# Shaping a nanobody against FlgB

The target is the flagellar basal body rod protein FlgB from Acidobacteriota.

Target sequence: MTQPSVTLNSLEAYLRLTSMREQVVTGNMANIDTPGYHTRDIDFSTELNRFLDAGSGDATVGATQQLHPASYEVASLLQRPDGNNVDLDREGTLLAELQLQHEMGVQLIKDRFHMILTAINGGGQ

Starting nanobody, numbered sequentially along its chain: QLQLVESGGGLVQAGGSMRLSCAASRNFANYGVGWHRQAPGKQRELVAKILGFFTLYADSVKGRFTISRDNTKNTVYLQMNSLKVEDTAVYYCAAQRPNSDLQYWGQGTQVTVSS

The two are predicted to dock like this:
Amino acid sequence: MTQPSVTLNSLEAYLRLTSMREQVVTGNMANIDTPGYHTRDIDFSTELNRFLDAGSGDATVGATQQLHPASYEVASLLQRPDGNNVDLDREGTLLAELQLQHEMGVQLIKDRFHMILTAINGGGQ
Amino acid sequence: QLQLVESGGGLVQAGGSMRLSCAASRNFANYGVGWHRQAPGKQRELVAKILGFFTLYADSVKGRFTISRDNTKNTVYLQMNSLKVEDTAVYYCAAQRPNSDLQYWGQGTQVTVSS
């Protein structure tokens, strides 16, 4: 019933994870013509939960040191005769989703700062 | 044009509970939806927001208010528990796309908490 309130540090971790996953996705797309290349990804939910579970009560230190997500090879994709399994439609869709998720995180950080400023200034318009 | 209609406001005793609803005229699942309030003589303030799987709360309401979303009904809710007299305000629903400064506003619903 009660949802936990998101913190600035958890939003920072969220943004960093989306950026790291975007880098992996763009790397896959750059290797569309690389023989033998296997698509890579980051398990976003697991990595974010690992960060949150690591007791990031002092998120300044814990968040920085714990954000080294592992990438993995994506199985179950169709493989071309040269061994490459990159699917550009899949990667393009994922990249668009990650860009939207990143914009959501940025908006939430802006909203959090505005809440703080409003509380300090007595609720200005 | 996205239209928002708030409902659920009224009079409640301190310590009581109340649930506000914000219904949208069309799908707004990818919008951030916030509840703002404005007490007499005070500035409007954002008290809760939901965007994707994230929620934000102002410190003055954290632990007492819960924002939730039902995308099948195009409705966002604000559950207000342990209400205080200082929660008395007109409550407005606002929706915004993540990459836009344009906000759509409802007309507001009055919440009055009596001691």
């Amino acid at each position: 019933m009660t949802q936990p309130s998101v913190t600035l540090n958890s939003l920072e971790a969220y943004l960093r994870l989306t950026s790291m996953r975007e880098q992996v996705v763009t790397g896959n797309m750059a290797n569309i013509d690389t023989p033998g290349y296997h698509t890579r990804d980051i398990d976003f939910s697991t990595e974010l939960n690992r960060f949150l579970d690591a007791g990031s009560g002092d998120a300044t230190v814990g968040a920085t040191q714990q954000l080294h997500p592992a990438s993995y090879e994506v199985a179950s994709l169709l493989q071309r005769p040269d061994g490459n399994n990159v699917d550009l439609d899949r990667e393009g869709t994922l990249l668009a989703e990650l860009q939207l998720q990143h914009e959501m995180g940025v908006q939430l950080i802006k909203d959090r700062f505005h809440m703080i400023l409003t509380a300090i200034n007595g609720g200005g318009q | 044009q996205l239209q928002l209609v708030e409902s659920g406001g009224g009079l409640v005793q301190a310590g009581g509970s109340m649930r506000l609803s914000c219904a949208a005229s069309r799908n707004f699942a990818n919008y951030g939806v916030g509840w703002h309030r404005q007490a007499p003589g005070k500035q409007r303030e954002l008290v809760a927001k939901i965007l994707g799987f994230f929620t934000l709360y102002a410190d003055s309401v954290k632990g007492r208010f819960t924002i939730s979303r039902d995308n099948t009904k195009n409705t966002v809710y604000l559950q207000m528990n342990s209400l205080k007299v200082e929660d008395t305000a007109v409550y407005y629903c606002a929706a915004q796309r993540p990459n836009s400064d344009l906000q759509y506003w409802g007309q507001g619903t009055q919440v009055t908490v009596s001691s």

Every structure and binding effect described here is a computational prediction, not a measurement.

## CDR2 and CDR3

The first mutant is p.Thr55Met + p.Ala58Trp + p.Ser100Leu. The nanobody's Thr55 hydrogen-bonds to the backbone of target Pro4 and pairs backbone to backbone with Val6, while Ala58 and Ser100 graze target Met115 and Gln107, respectively. Of the starting design and this mutant, the better predicted binder is the starting design. The mutant has no reliable pose; losing the threonine hydroxyl or adding bulk could be responsible.

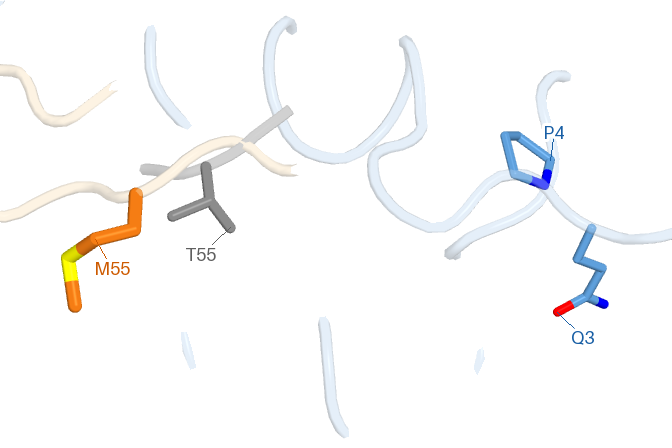
The p.Thr55Met site beside target Gln3 and Pro4, with the old side chain gray, the new one orange and target residues blue. Each close-up shows one of several predicted models, with close polar atoms joined by dashes; the text follows the consensus of the predictions, so the two can differ.

Next comes p.Phe54Glu + p.Leu56Gln + p.Pro98Asn. Phe54 rests against target Val6, Leu11, Tyr14 and Leu108; Leu56 against target Val6, Leu108, Asp111 and Met115; and Pro98 against target Leu100, Glu103 and Met104. The combination seems unfavorable to predicted binding. Its placement is uncertain, plausibly because three polar side chains now face largely greasy surfaces.

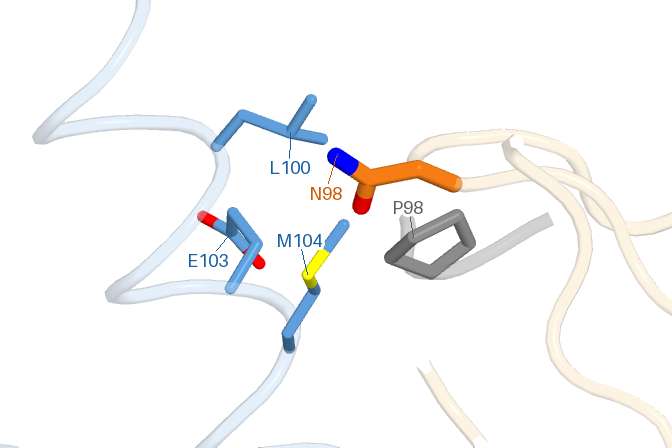
The p.Pro98Asn site, overlaid on the earlier pose, with target Leu100, Glu103 and Met104.

In p.Leu56Val + p.Ser100Gly, the same leucine shortens and the serine near target Gln107 loses its side chain. Predicted binding comes out weaker than for the running best, still the starting design. No dependable pose emerges. Valine may lack leucine's reach, or glycine may loosen CDR3.

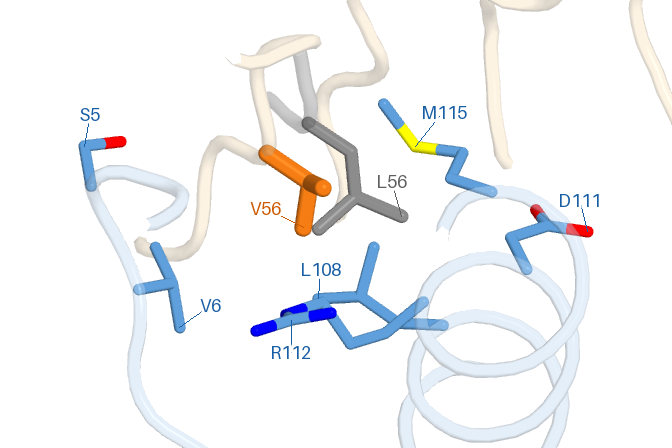
The p.Leu56Val site among target Val6, Leu108, Asp111 and Met115.

The mutant p.Gly52Met + p.Phe54Ile + p.Tyr57Val stays within CDR2. Gly52 brushes target Met104, Phe54 covers the patch around target Tyr14, and Tyr57 touches target Ser5 while its backbone hydrogen-bonds to Arg112. The computed effect on binding is unfavorable. The new contacts are unresolved, though replacing a glycine and two rings could reshape the loop.

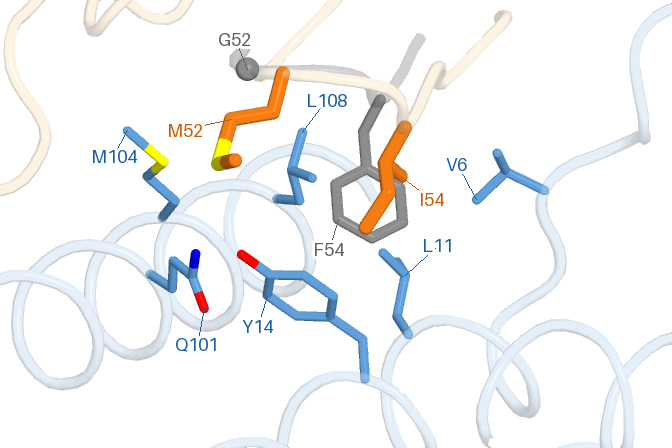
The p.Phe54Ile and p.Gly52Met sites with target Val6, Tyr14, Met104 and Leu108.

On its own, p.Leu56Arg replaces the leucine lying against target Val6, Leu108, Asp111 and Met115. Between mutant and running best, the prediction favors the running best. No convincing complex forms in the model. Arginine might have paired with target Asp111, but burying a charge among hydrophobic residues, near target Arg112, probably costs more.

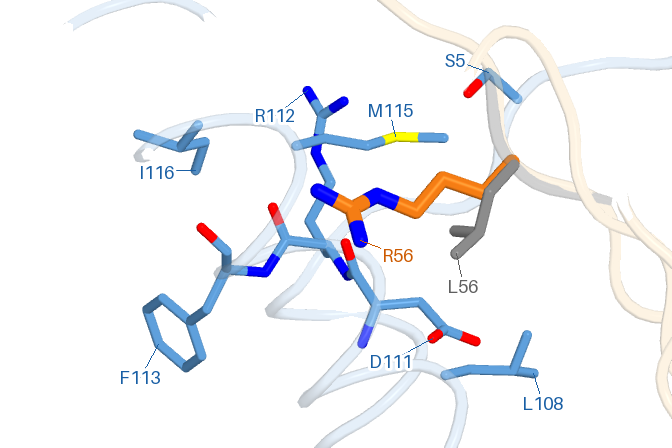
The p.Leu56Arg site, overlaid on the earlier pose, with target Leu108, Asp111, Arg112 and Met115.

With p.Leu51Val + p.Phe53Val + p.Leu56Asn, that leucine changes alongside Leu51, which contacts target Met104, Gln107 and Leu108, and Phe53, which contacts target Tyr14 and Leu48. These substitutions appear to hurt modelled binding. The pose is unsettled, and the likely cause is lost hydrophobic surface, although no single position can be blamed.

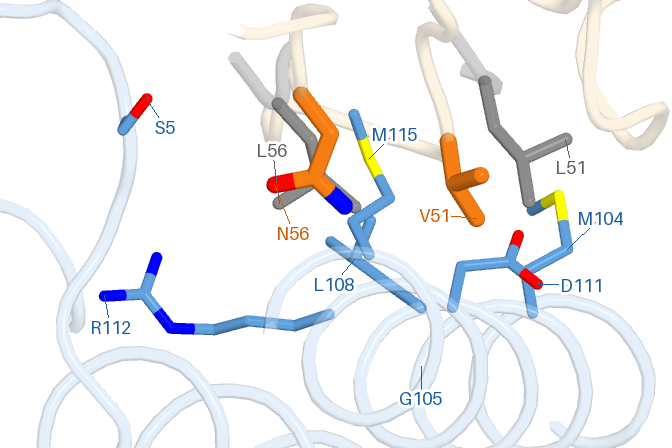
The p.Leu56Asn and p.Leu51Val sites with target Met104, Leu108, Asp111 and Met115.

## Across the three loops

The mutant p.Ala29Ile + p.Leu51Met + p.Tyr57Phe brings in CDR1, where Ala29 has no steady target contact. Leu51 lies on the target helix at Met104, Gln107 and Leu108, and Tyr57 meets target Ser5 and Arg112. Predicted binding comes out stronger, and all three substitutions enter the running best.

Ile29 still makes no steady contact, and Met51 keeps leucine's partners. Phe57 now leans on target Gln3, with a backbone hydrogen bond to Ser5. Elsewhere, the nanobody's Asn99 gains hydrogen bonds to target Gln107 and Lys110, while its Gln43 leaves target Gly124. Flexible methionine may let the interface settle differently, but the credit cannot be divided.

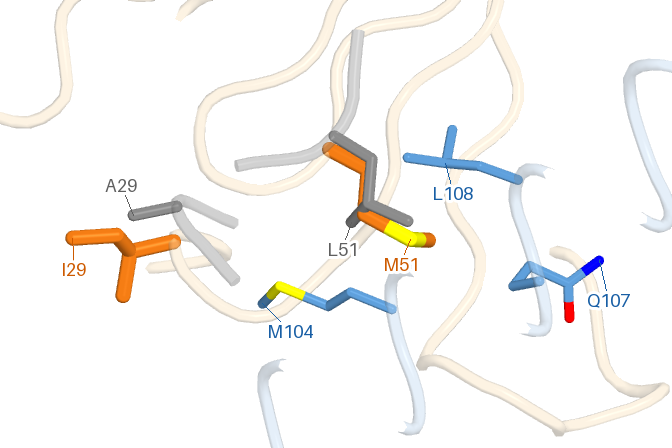
The p.Leu51Met and p.Ala29Ile sites, shown with target Met104, Gln107 and Leu108.

In p.Asn30Leu + p.Gln96Tyr + p.Ser100Asp, the original residues make only glancing contacts: Asn30 with target Leu100 and Met104, the others with target Gln107. The predicted effect on binding is strongly unfavorable. The mutant cannot be placed reliably, and those light contacts do not explain so large a drop.

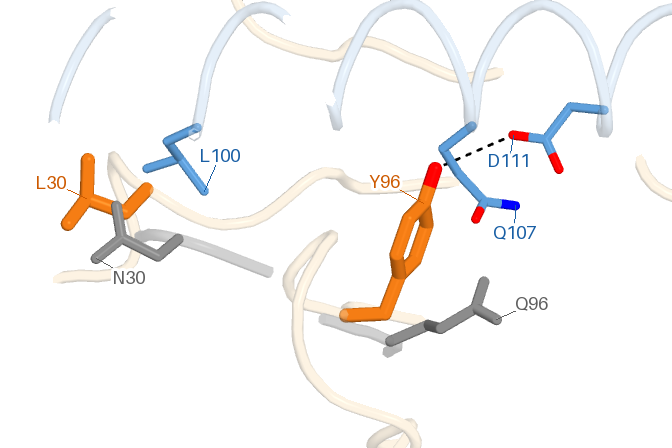
The p.Asn30Leu and p.Gln96Tyr sites with target Leu100, Gln107 and Asp111.

The pair p.Pro98Tyr + p.Asn99His alters CDR3. Pro98 sits on target Leu100, Glu103 and Met104, while Asn99 hydrogen-bonds to target Lys110 and, through its backbone, Gln107. Of the two designs, the running best is expected to bind better. The mutant's contacts are uncertain; proline's compact, rigid ring may suit this helix better than a bulky tyrosine.

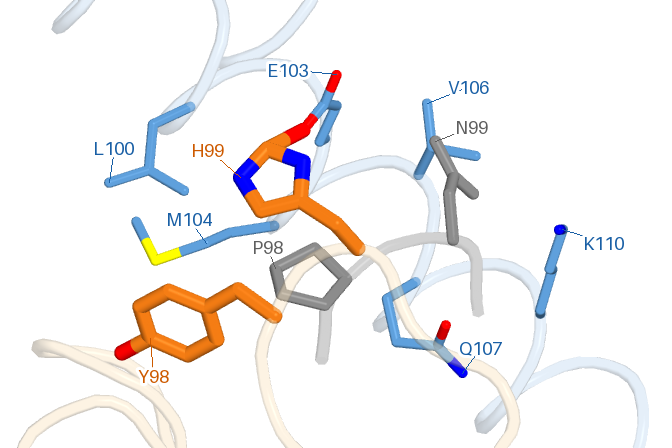
The p.Pro98Tyr and p.Asn99His sites with target Leu100, Glu103, Met104, Gln107 and Lys110.

## CDR2 and the target helix

The substitution p.Leu56Trp changes a leucine that, in the running best, touches target Asp111, Arg112 and Met115. It seems highly unfavorable to predicted binding. No trustworthy pose results, suggesting that hydrophobicity is not enough and the double ring is too large here.

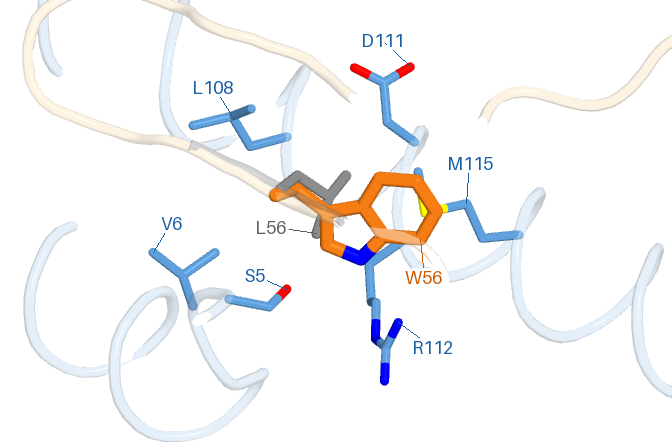
The p.Leu56Trp site, overlaid on the earlier pose, with target Asp111, Arg112 and Met115.

Next, p.Phe57Tyr + p.Asn99Gly changes the phenylalanine beside target Gln3 and Ser5 and the asparagine bonded to target Gln107 and Lys110. Computed binding comes out about equal, and the running best stays. Tyr57 only skims target Arg112 and Met115, and Gly99 target Glu103. Asn99's hydrogen bonds therefore look dispensable, unless the two substitutions offset each other.

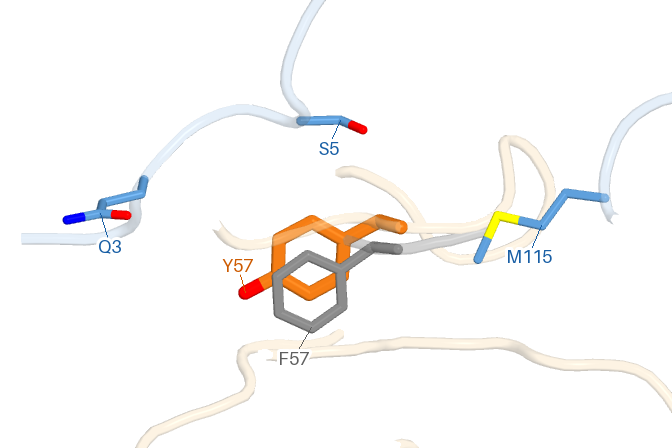
The p.Phe57Tyr site with target Gln3, Ser5 and Met115.

In p.Phe53His + p.Leu56Arg + p.Ala58Thr, the leucine on target Asp111, Arg112 and Met115 changes with two residues that lightly touch target Gln101 and Met115, respectively. The modelled effect on binding is very unfavorable. There is no clear pose to inspect, but Arg56 was already a setback alone and probably contributes.

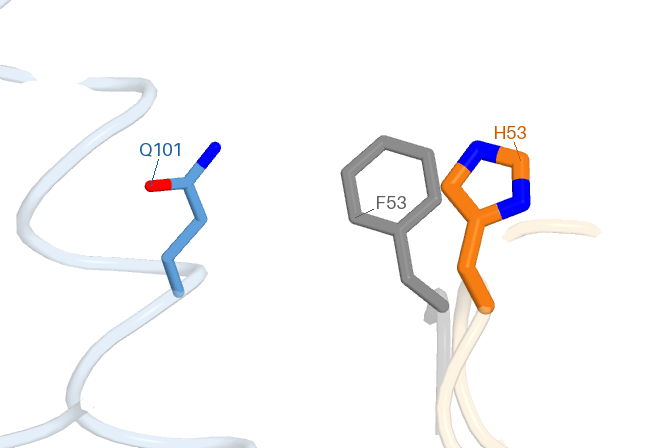
The p.Phe53His site, overlaid on the earlier pose, with target Gln101.

The mutant p.Leu56Tyr + p.Ala58Tyr puts rings at two positions that border target Met115. The running best is the better predicted binder by a wide margin. The mutant finds no definite placement, and crowding would fit both this result and that of tryptophan at position 56.

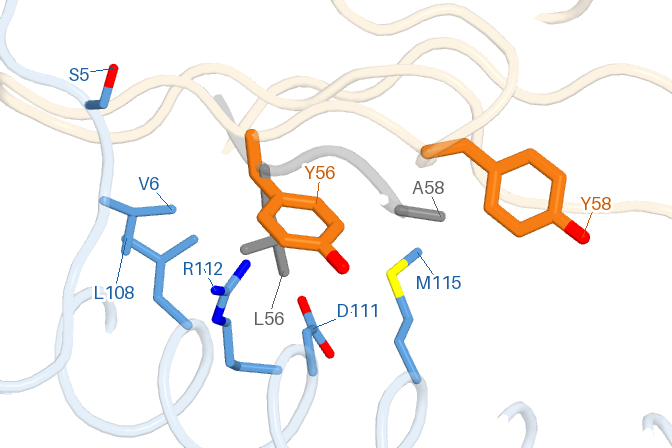
The p.Leu56Tyr and p.Ala58Tyr sites with target Asp111, Arg112 and Met115.

With p.Met51Ile, only the side chain against target Met104, Gln107 and Leu108 changes. This appears unfavorable to computed binding. The new contacts cannot be established. Isoleucine, like the valine tried earlier, branches next to the backbone and may fit less easily than leucine or methionine.

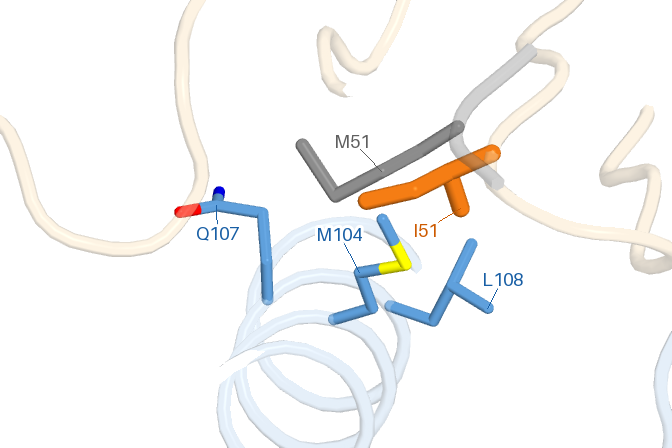
The p.Met51Ile site with target Met104, Gln107 and Leu108.

## Along the target's N-terminal segment

The substitution p.Thr55Val swaps a hydroxyl for a methyl group. In the running best, Thr55 touches target Gln3 and shares a backbone hydrogen bond with Val6. The predicted effect on binding is favorable, and Val55 is carried forward.

Both contacts persist, so they do not explain the gain. Threonine's initial hydrogen bond to target Pro4 is already absent, and valine may offer the same shape without a polar group to strip of water.

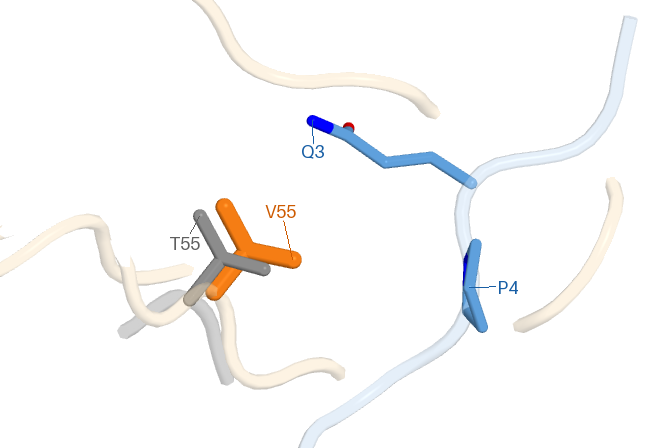
The p.Thr55Val site with target Gln3 and Pro4.

In p.Phe57Trp, the original ring rests on target Gln3 and Ser5, and its backbone bonds to Ser5. Of the two, the running best is the stronger predicted binder. Trp57 keeps those contacts and adds a hydrogen bond to the backbone of target Gln3. However, the nanobody's Leu46 loses target Asp111, and its Asp59 loses a salt bridge to target Arg112. Those losses may outweigh both the new bond and the removal of a like-charge encounter between nanobody Lys62 and that arginine.

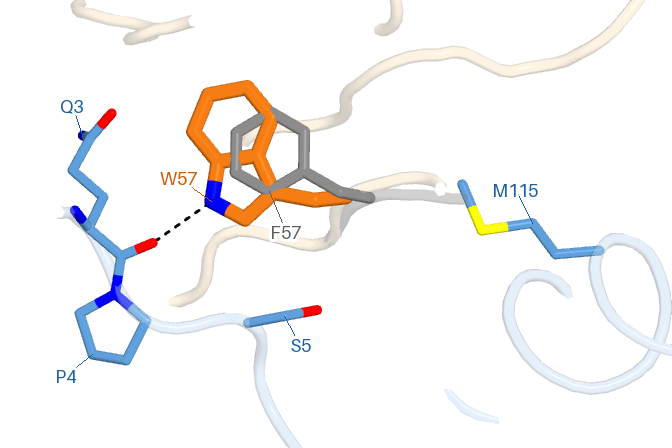
The p.Phe57Trp site with target Gln3, Pro4, Ser5 and Met115.

The mutant p.Phe28Ile + p.Phe54Leu replaces two rings. Phe28 has no lasting target contact, while Phe54 meets target Val6, Leu11, Tyr14 and Leu108. The pair seems favorable to predicted binding and joins the running best.

Ile28 also lacks a steady contact, and Leu54 keeps all the ring's partners except Leu11. The nanobody's Lys49 and Leu56 both gain contact with target Leu108. A smaller residue at 54 may let its neighbors move closer, though a contribution from Ile28 cannot be excluded.

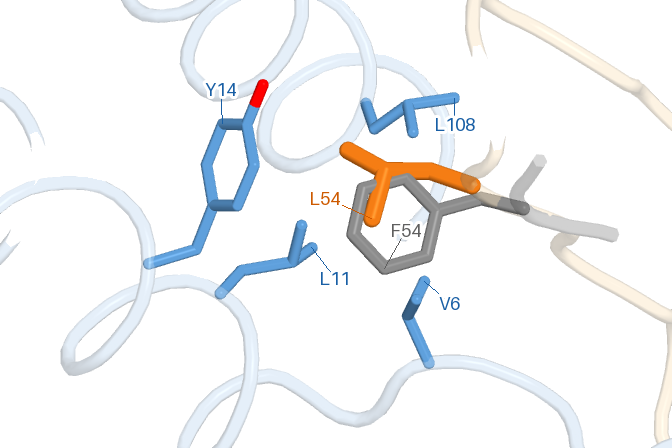
The p.Phe54Leu site with target Val6, Leu11, Tyr14 and Leu108.

## The whole interface

The best design overall carries p.Phe28Ile + p.Ala29Ile + p.Leu51Met + p.Phe54Leu + p.Thr55Val + p.Tyr57Phe. It is predicted to bind far better than the start, with moderate confidence in the modelled interface.

Final sequence: QLQLVESGGGLVQAGGSMRLSCAASRNIINYGVGWHRQAPGKQRELVAKIMGFLVLFADSVKGRFTISRDNTKNTVYLQMNSLKVEDTAVYYCAAQRPNSDLQYWGQGTQVTVSS

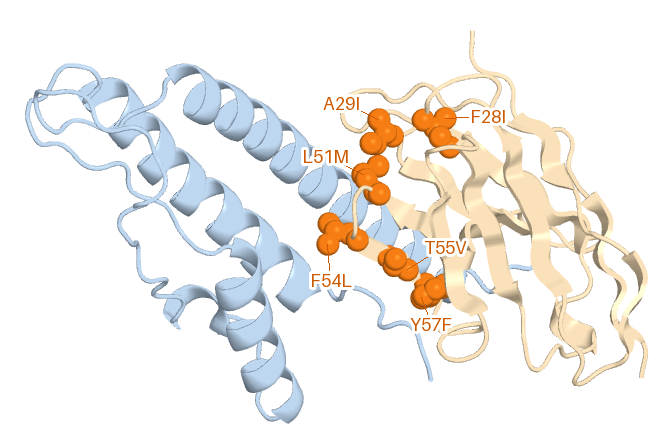
The final complex, with FlgB pale blue, the nanobody pale orange and the substituted side chains as orange spheres.

Against FlgB, the predictions favor a hydrophobic CDR2 that spans the target's N-terminal segment and its helix from Met104 to Met115. Leucine at nanobody position 56 is the clearest preference: every mutant replacing it fares worse, although only arginine and tryptophan are tested alone. Methionine is preferred to isoleucine at 51, valine to threonine at 55, and phenylalanine to tryptophan at 57. Leu54, Ile28 and Ile29 are supported only in combinations.

Around this core, the models retain backbone hydrogen bonds to target Ser5 and Val6, salt bridges from nanobody Lys49 and Asp59 to target Asp111 and Arg112, and the nanobody's compact Pro98 against the helix. They argue against charge or large rings at 56, against making the core polar, and against assuming that residues in light contact are free to change.